# Side-chain changes in a nanobody against an archaeal CoA-binding protein

The starting design was a 117-residue nanobody (VHH), modelled against a CoA-binding domain-containing protein from Archaea.

Target sequence: MQKTIAVIGASADRQKFGNKAVRAYKEKGWKVFPVNLKEKEIEGLKCYASILDLPGKPDRVSVYLPPTVTLSLIPELRKAKVKEVILNPGAESDELIAALKKKGIKPIMICSIRAIGVDPDAM

Starting nanobody: EVQLVESGGGLVQPGGSLTLSCAASGFTISTNVMAWYRQAPGKKRELVAYINRRGDTGYMKSVKGRFTISRDNAKNSVYLQMNSLRAEDTAVYYCAAYDLIDLEWYWGQGTLVTVSS

Co-folded model of the target and the binder:
């Protein structure tokens, strides 16, 4: 079955990693749920305002937001029953990691694009 | 044009209180993450407090219980109530907004808070 990913902090700007992640996962055959509060569509895919609006539970959740913004989203992540999140380089902080763990959400500090064998600099 | 204008900084004695204000224009604060950061001389800028669109707040450990972030959506303004001020709270305080369209931080010019006898 097709694997699914939510990209929290997805962007319409093709120079941003939140866009590169959408394109990389789409190219690798994943079903991609871009999440951005104000965009309607990203790279031809329906964009959702919140993790809570997704049509199904994603297999992977990848975050491209500053740590402060992600801290503020923990209540939504809990409500959506997210059990783990990928914090891409620059998205992590000691405060965020501790807060996620305290709420039962496992933080994984990796580049989600490299995790599927794609060079983010080639995107 | 997005603008954030801080006010309310100044000189205060240890144990004193100040209220910082941040007036926003060019966007609506209620749909964004608003934050206060501070930077002391020779140190990196650090998060002090944040408030999200749902009203959830968070604080750095050294200010929790002493500082309160709040907002007034009708005035498009964010506040930082600072109580029981200490010398280590001396810094330039910056209002910040995370713009969900551009996925960028916007910064005010800062307001100086000096806690000194």
């Amino acid at each position: 079955m097709q694997k699914t990913i939510a990209v929290i902090g997805a962007s319409a700007d093709r120079q941003k990693f939140g866009n590169k992640a959408v394109r990389a996962y789409k190219e690798k055959g994943w079903k991609v749920f871009p999440v951005n509060l104000k965009e309607k569509e990203i790279e031809g895919l329906k964009c959702y305002a919140s993790i809570l609006d997704l049509p199904g539970k994603p297999d992977r959740v990848s975050v491209y937001l500053p740590p402060t913004v992600t801290l503020s989203l923990i209540p939504e992540l809990r409500k959506a029953k997210v059990k783990e999140v990928i914090l891409n380089p620059g998205a992590e902080s000691d405060e965020l990691i501790a807060a996620l763990k305290k709420k039962g959400i496992k933080p994984i500090m990796i580049c989600s694009i490299r995790a599927i064998g794609v060079d983010p600099d080639a995107m | 044009e997005v603008q954030l204008v801080e006010s309310g900084g100044g000189l205060v004695q240890p144990g004193g209180s100040l209220t910082l204000s941040c007036a926003a224009s060019g966007f609506t604060i209620s749909t964004n993450v608003m934050a206060w950061y501070r930077q002391a001389p020779g140190k990196k800028r650090e998060l002090v407090a944040y408030i999200n669109r749902r009203g959830d707040t968070g604080y750095m450990k050294s200010v929790k219980g002493r500082f309160t972030i709040s907002r007034d959506n009708a005035k498009n303004s964010v506040y930082l109530q600072m109580n029981s001020l200490r010398a280590e709270d001396t810094a330039v305080y910056y209002c910040a907004a995370y713009d969900l369209i551009d996925l960028e931080w916007y910064w005010g010019q800062g307001t100086l808070v000096t806690v000194s006898s």

Residues are numbered sequentially along each chain, without an antibody numbering scheme. The nanobody sat across a helical stretch of the target, from T68 to E76, and the loops beside it. Its framework residues Y37 and L47, CDR1 residue V33 and CDR2 met the helical part. CDR3 reached the target's loops at S11, K16, L37, K38 and P66.

Each step was compared with the parent sequence, meaning the best design up to that point. All structures and all shifts in binding were computed, and none was checked by experiment.

## Step 1: W105N

W105N, in CDR3, was predicted to bind more weakly than the starting design. The tryptophan had rested against target P66 and T68, and without it the nanobody could not be placed reliably. A small polar amide probably could not replace the broad ring on that surface.

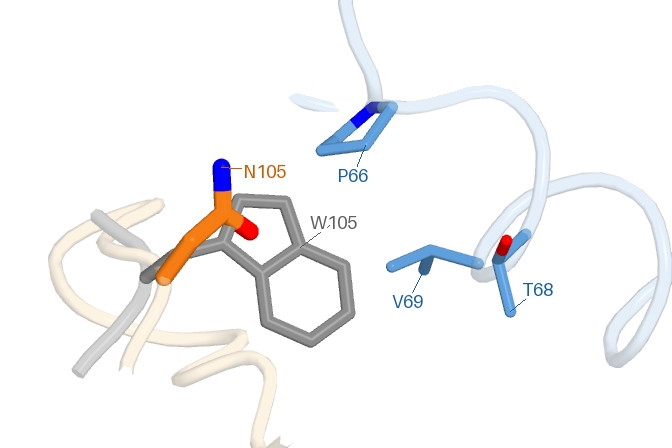
W105N beside target P66, T68 and V69, with the old side chain gray, the new one orange and target residues blue. Throughout, dashed lines are the polar contacts of just the one model drawn; the discussion ignores those that don't recur across predictions.

## Step 2: L103P

Predicted binding also weakened with L103P in CDR3. Leucine had lain against target S11 and K16, whereas the variant gave no dependable model. Proline has less reach, restricts the backbone and lacks an amide hydrogen, any of which might have disturbed the loop.

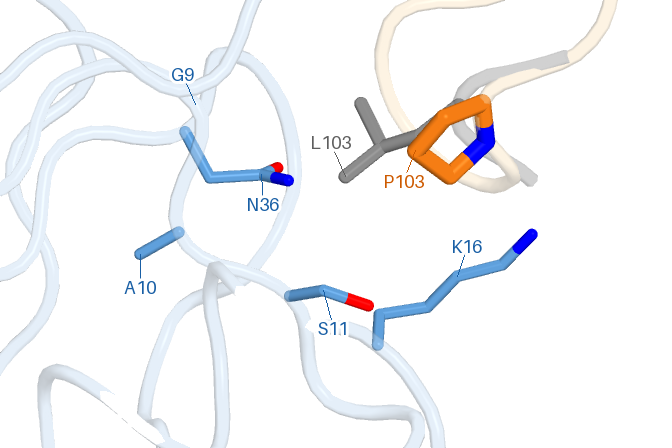
L103P with target G9, A10, S11, K16 and N36.

## Step 3: Y50T/R53I

The CDR2 pair Y50T/R53I was predicted to bind more weakly. Y50 had covered target T68, L71 and S72, while R53 had touched target L37 and formed a salt bridge with E76. The variant's placement was uncertain, and the loss of the ring could not be separated from the loss of the charge.

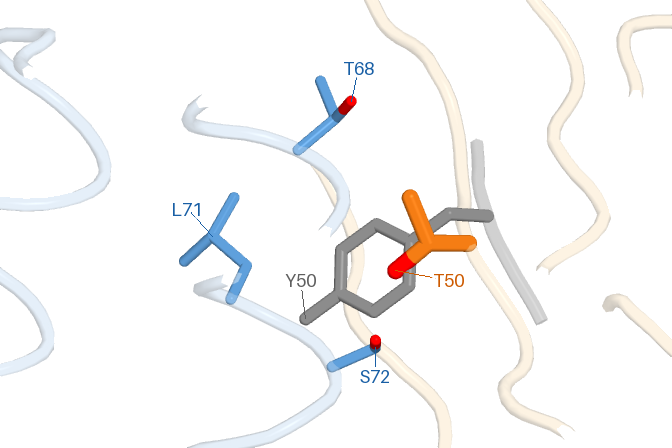
Y50T with target T68, L71 and S72.

## Step 4: R53M/I101E

R53M/I101E left predicted binding about the same and was not kept. Methionine preserved the contact with target L37 but gave up the salt bridge to E76. In CDR3, glutamate still lay against target K38, though close to the like charge of target E39. These apparent drawbacks had no clear net cost, and the two changes may have offset each other.

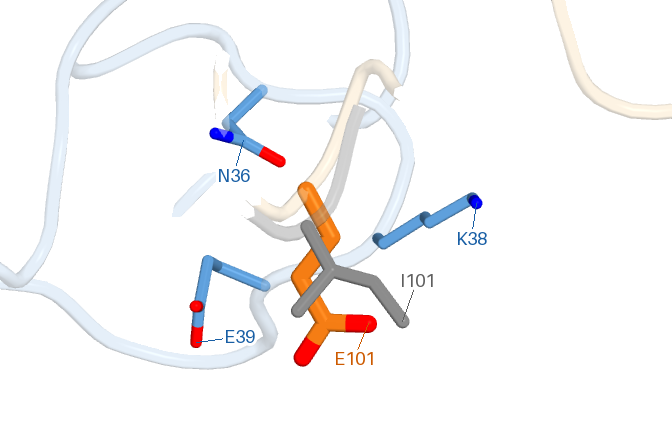
I101E with target N36, K38 and E39.

## Step 5: T31Q

With T31Q in CDR1, the nanobody was predicted to bind about as tightly as before, so the parent sequence stood. Threonine and glutamine both only grazed target L37 and K38, consistent with an exchange of little consequence.

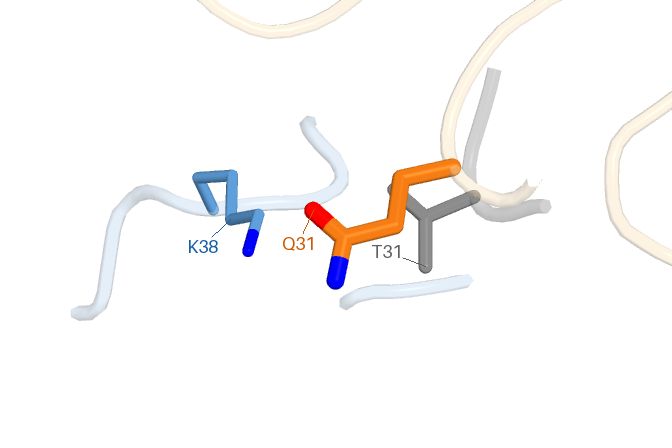
T31Q with target K38.

## Step 6: T31N

T31N was predicted to bind far more tightly and became the parent sequence. Asparagine settled against target L37, which threonine had only brushed. CDR3 shifted as well: I101 gained contact with target L37 and a backbone hydrogen bond to target N36, while L103 traded packing on target K16 for G9.

Asparagine is one methylene shorter than glutamine. The contrast with step 5 suggested that the shorter amide fitted here in a way that let the neighbouring loop seat better.

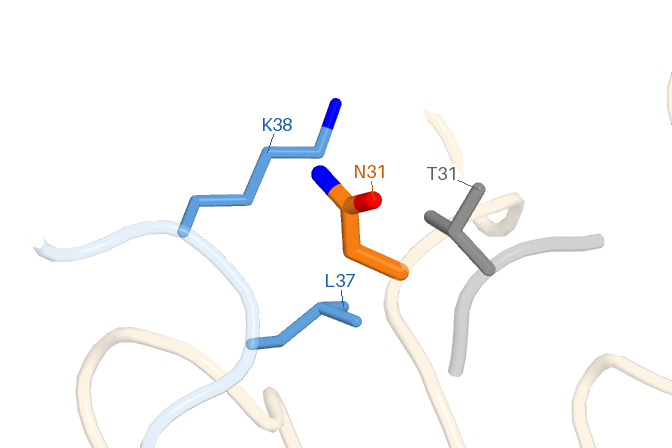
T31N with target L37 and K38.

## Step 7: N31E

N31E made predicted binding far weaker than that of the new parent sequence. Glutamate formed a salt bridge with target K38 but left L37, and the CDR3 contacts changed in step 6 reverted. An ion pair must compete with water, and this one apparently did not repay the lost packing.

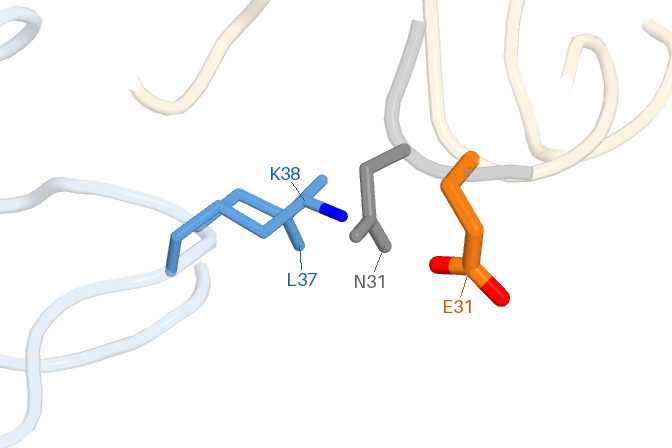
N31E with target L37 and K38.

## Step 8: R53M

On its own, R53M was predicted to bind far more weakly. Both side chains touched target L37, and arginine no longer bridged to target E76 in this parent sequence. The losses lay elsewhere, as binder I101 released target N36 and L37, and binder L103 left target G9.

Arginine may have supported the CDR3 arrangement that came with N31. That would fit the neutral result in step 4, before this arrangement existed, although I101E complicated the comparison.

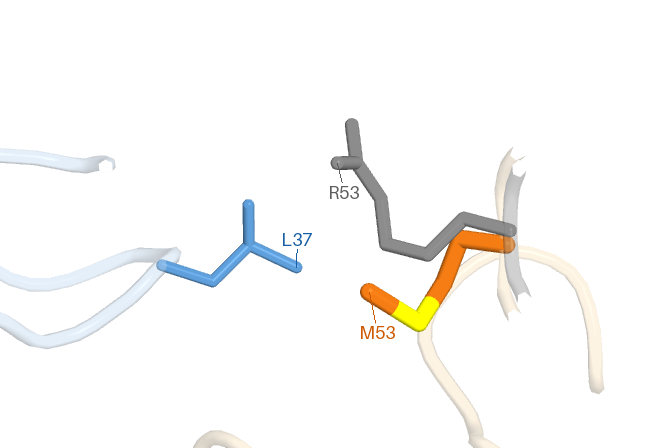
R53M with target L37.

## Step 9: R54E

The CDR2 charge reversal R54E was predicted to bind much more weakly. In the parent sequence, R54 supplied the salt bridge to target E76. The variant had no trustworthy bound model, but replacing an attraction with repulsion between two carboxylates was a likely cause.

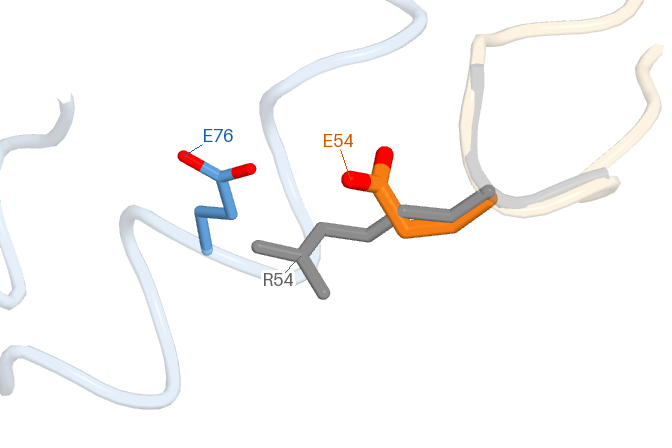
R54E with target E76.

## Step 10: Y50N/D102Q

Far weaker binding was predicted for Y50N/D102Q, and its position on the target was unresolved. Y50 had spanned target T68, L71 and S72, whereas D102 in CDR3 had only skimmed target K16. Losing the tyrosine was the more plausible cause, but neither this step nor step 3 isolated it.

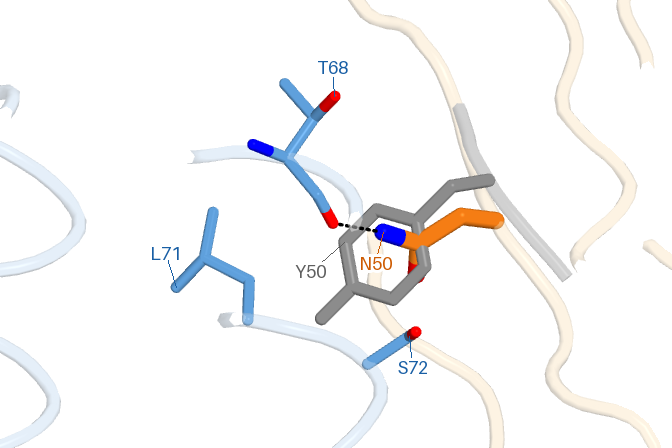
Y50N with target T68, L71 and S72.

## Step 11: N32A/D56F

N32A/D56F was predicted to bind more tightly, and both changes were carried forward. Position 32 in CDR1 made no lasting contact with the target before or after. In CDR2, phenylalanine lay against target S72 and P75, which aspartate had hardly reached.

Aromatic rings pack well against proline, which could explain the gain, though an indirect contribution from alanine remained possible. The gain came even though binder I101 lost its hydrogen bond to target N36 and binder L103 lost contact with target G9, so neither interaction seemed essential.

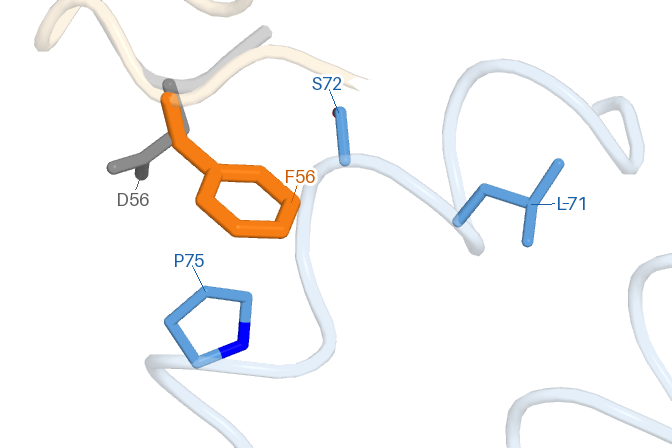
D56F with target L71, S72 and P75.

## Step 12: L103N

Predicted binding was essentially unchanged by L103N, which was not retained. Leucine had touched target S11 and made a backbone hydrogen bond to K16, while asparagine had only glancing contact with target K16 and N36. The leucine's contacts therefore appeared to contribute little, and the earlier cost of proline may have come from its effect on the backbone.

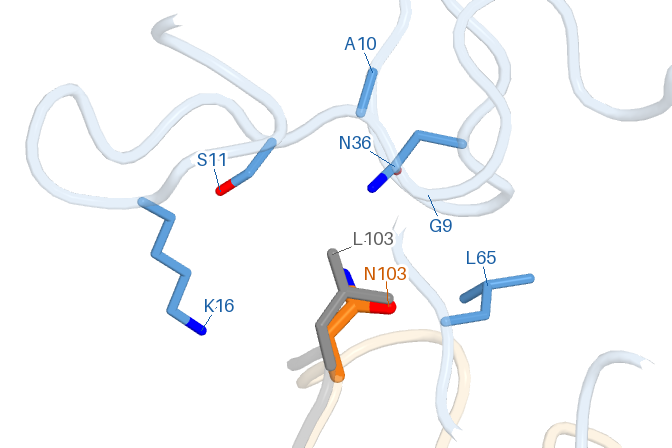
L103N with target G9, A10, S11, K16, N36 and L65.

## Step 13: N52L

The CDR2 variant N52L was predicted to bind far more weakly. Asparagine had nestled against target S72 and hydrogen-bonded to its backbone. Leucine is similar in size, but its side chain cannot make that bond. This was a likely reason for the loss, although no reliable model of the variant complex emerged.

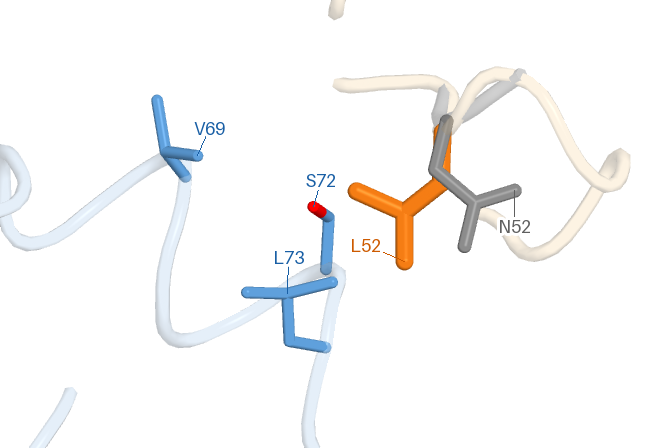
N52L laid onto the pose of the parent sequence, with target V69, S72 and L73.

## Step 14: V33H/L100V

Together, V33H/L100V gave much weaker predicted binding. V33 had touched target V69 and S72, and histidine kept only V69. In CDR3, the shorter valine no longer held target L37. Binder Y50 and W105 also came off target T68, and I101 off target L37, while R54 gained packing against target E76.

A bulky histidine may have pushed the surfaces apart, or valine may have left a gap. The pair did not distinguish these explanations.

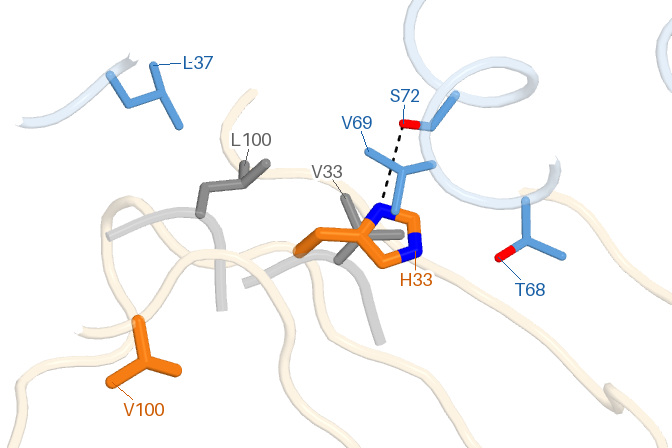
V33H/L100V with target L37, T68, V69 and S72.

## Step 15: N52D

N52D was predicted to bind far more weakly. Aspartate stayed against target S72 but lost the hydrogen bond to its backbone, and binder W105 lost contact with target T68. Aspartate has nearly the shape of asparagine, but it is charged and cannot donate a hydrogen bond to a carbonyl. Taken with N52L, this pointed to a need for the amide's donor group.

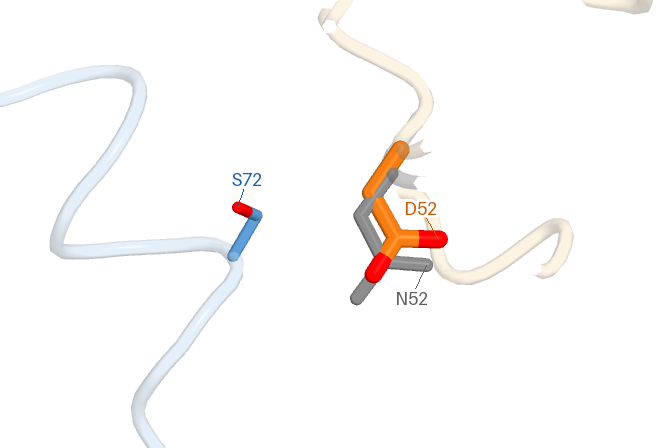
N52D with target S72.

## Step 16: L103M

Tighter binding was predicted for L103M, which joined the parent sequence. Methionine lay against target G9, replacing leucine's contact with target S11 and backbone hydrogen bond to K16. Binder Y98 also lost a contact with target L65. A flexible, unbranched chain may have fitted more closely against the glycine, but the contacts alone did not explain the gain.

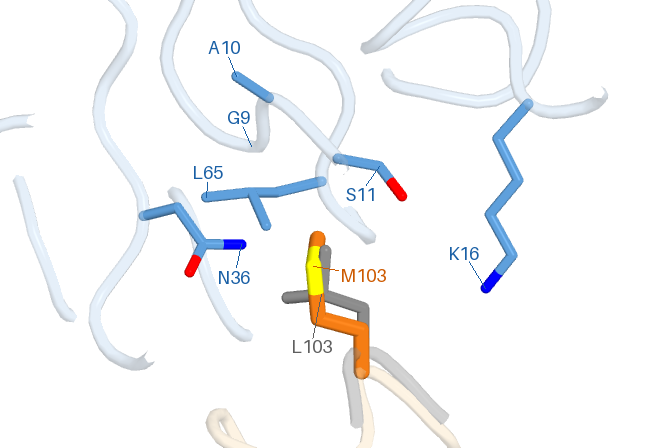
L103M with target G9, A10, S11, K16, N36 and L65.

## Step 17: V33I

V33I was predicted to bind more weakly and was dropped. Valine touched target S72 in this parent sequence, and isoleucine reached target V69 as well. The added contact did not account for the decline, though the extra bulk may have crowded the helix, as histidine might have in step 14.

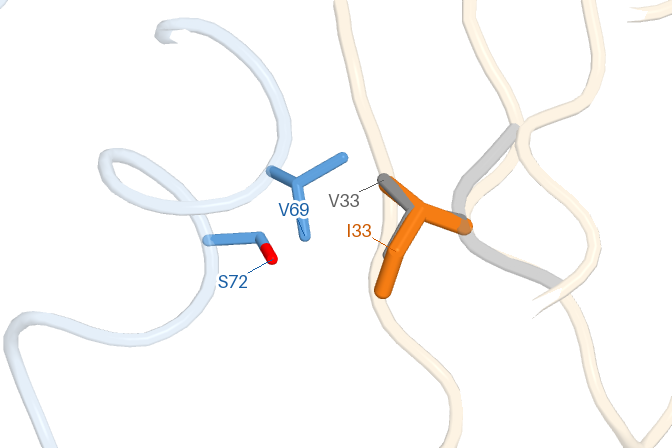
V33I with target V69 and S72.

## The design with T31N/N32A/D56F/L103M

The best design overall came from step 16 and carried T31N/N32A/D56F/L103M. It was predicted to bind far more tightly than the starting design, and its interface was modelled with confidence.

Final nanobody: EVQLVESGGGLVQPGGSLTLSCAASGFTISNAVMAWYRQAPGKKRELVAYINRRGFTGYMKSVKGRFTISRDNAKNSVYLQMNSLRAEDTAVYYCAAYDLIDMEWYWGQGTLVTVSS

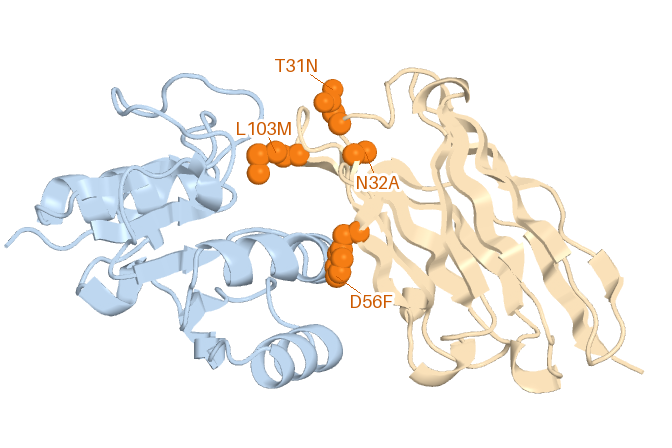
The whole final complex, with the target pale blue, the binder pale orange and the side chains that differ from the start as orange spheres.

## What this target wants from a binder

Along the target's helical stretch, the predictions favored aromatic packing around precise polar contacts. Binder W105 covered target P66 and T68, Y50 spanned target T68, L71 and S72, and F56, introduced together with A32, reached target P75. The binder's N52 amide bonded to the backbone of target S72, its positive R54 paired with target E76, and a small valine suited position 33. Framework Y37 and L47 met target T68, and binder Y98 met target P66 and V69, but these positions were never varied.

Among the target's loops, the predictions favored surrounding L37 with binder N31, R53, L100 and I101. Asparagine was the best residue tried at binder position 31, and methionine the best at the more tolerant position 103.

The predictions argued against a negative charge at binder position 31, 52 or 54, leucine at 52, proline at 103, extra bulk at 33, and methionine at 53 once N31 was present. They also disfavored removing the ring at 105, and probably at 50. A new salt bridge was not expected to pay off if it cost the packing around target L37.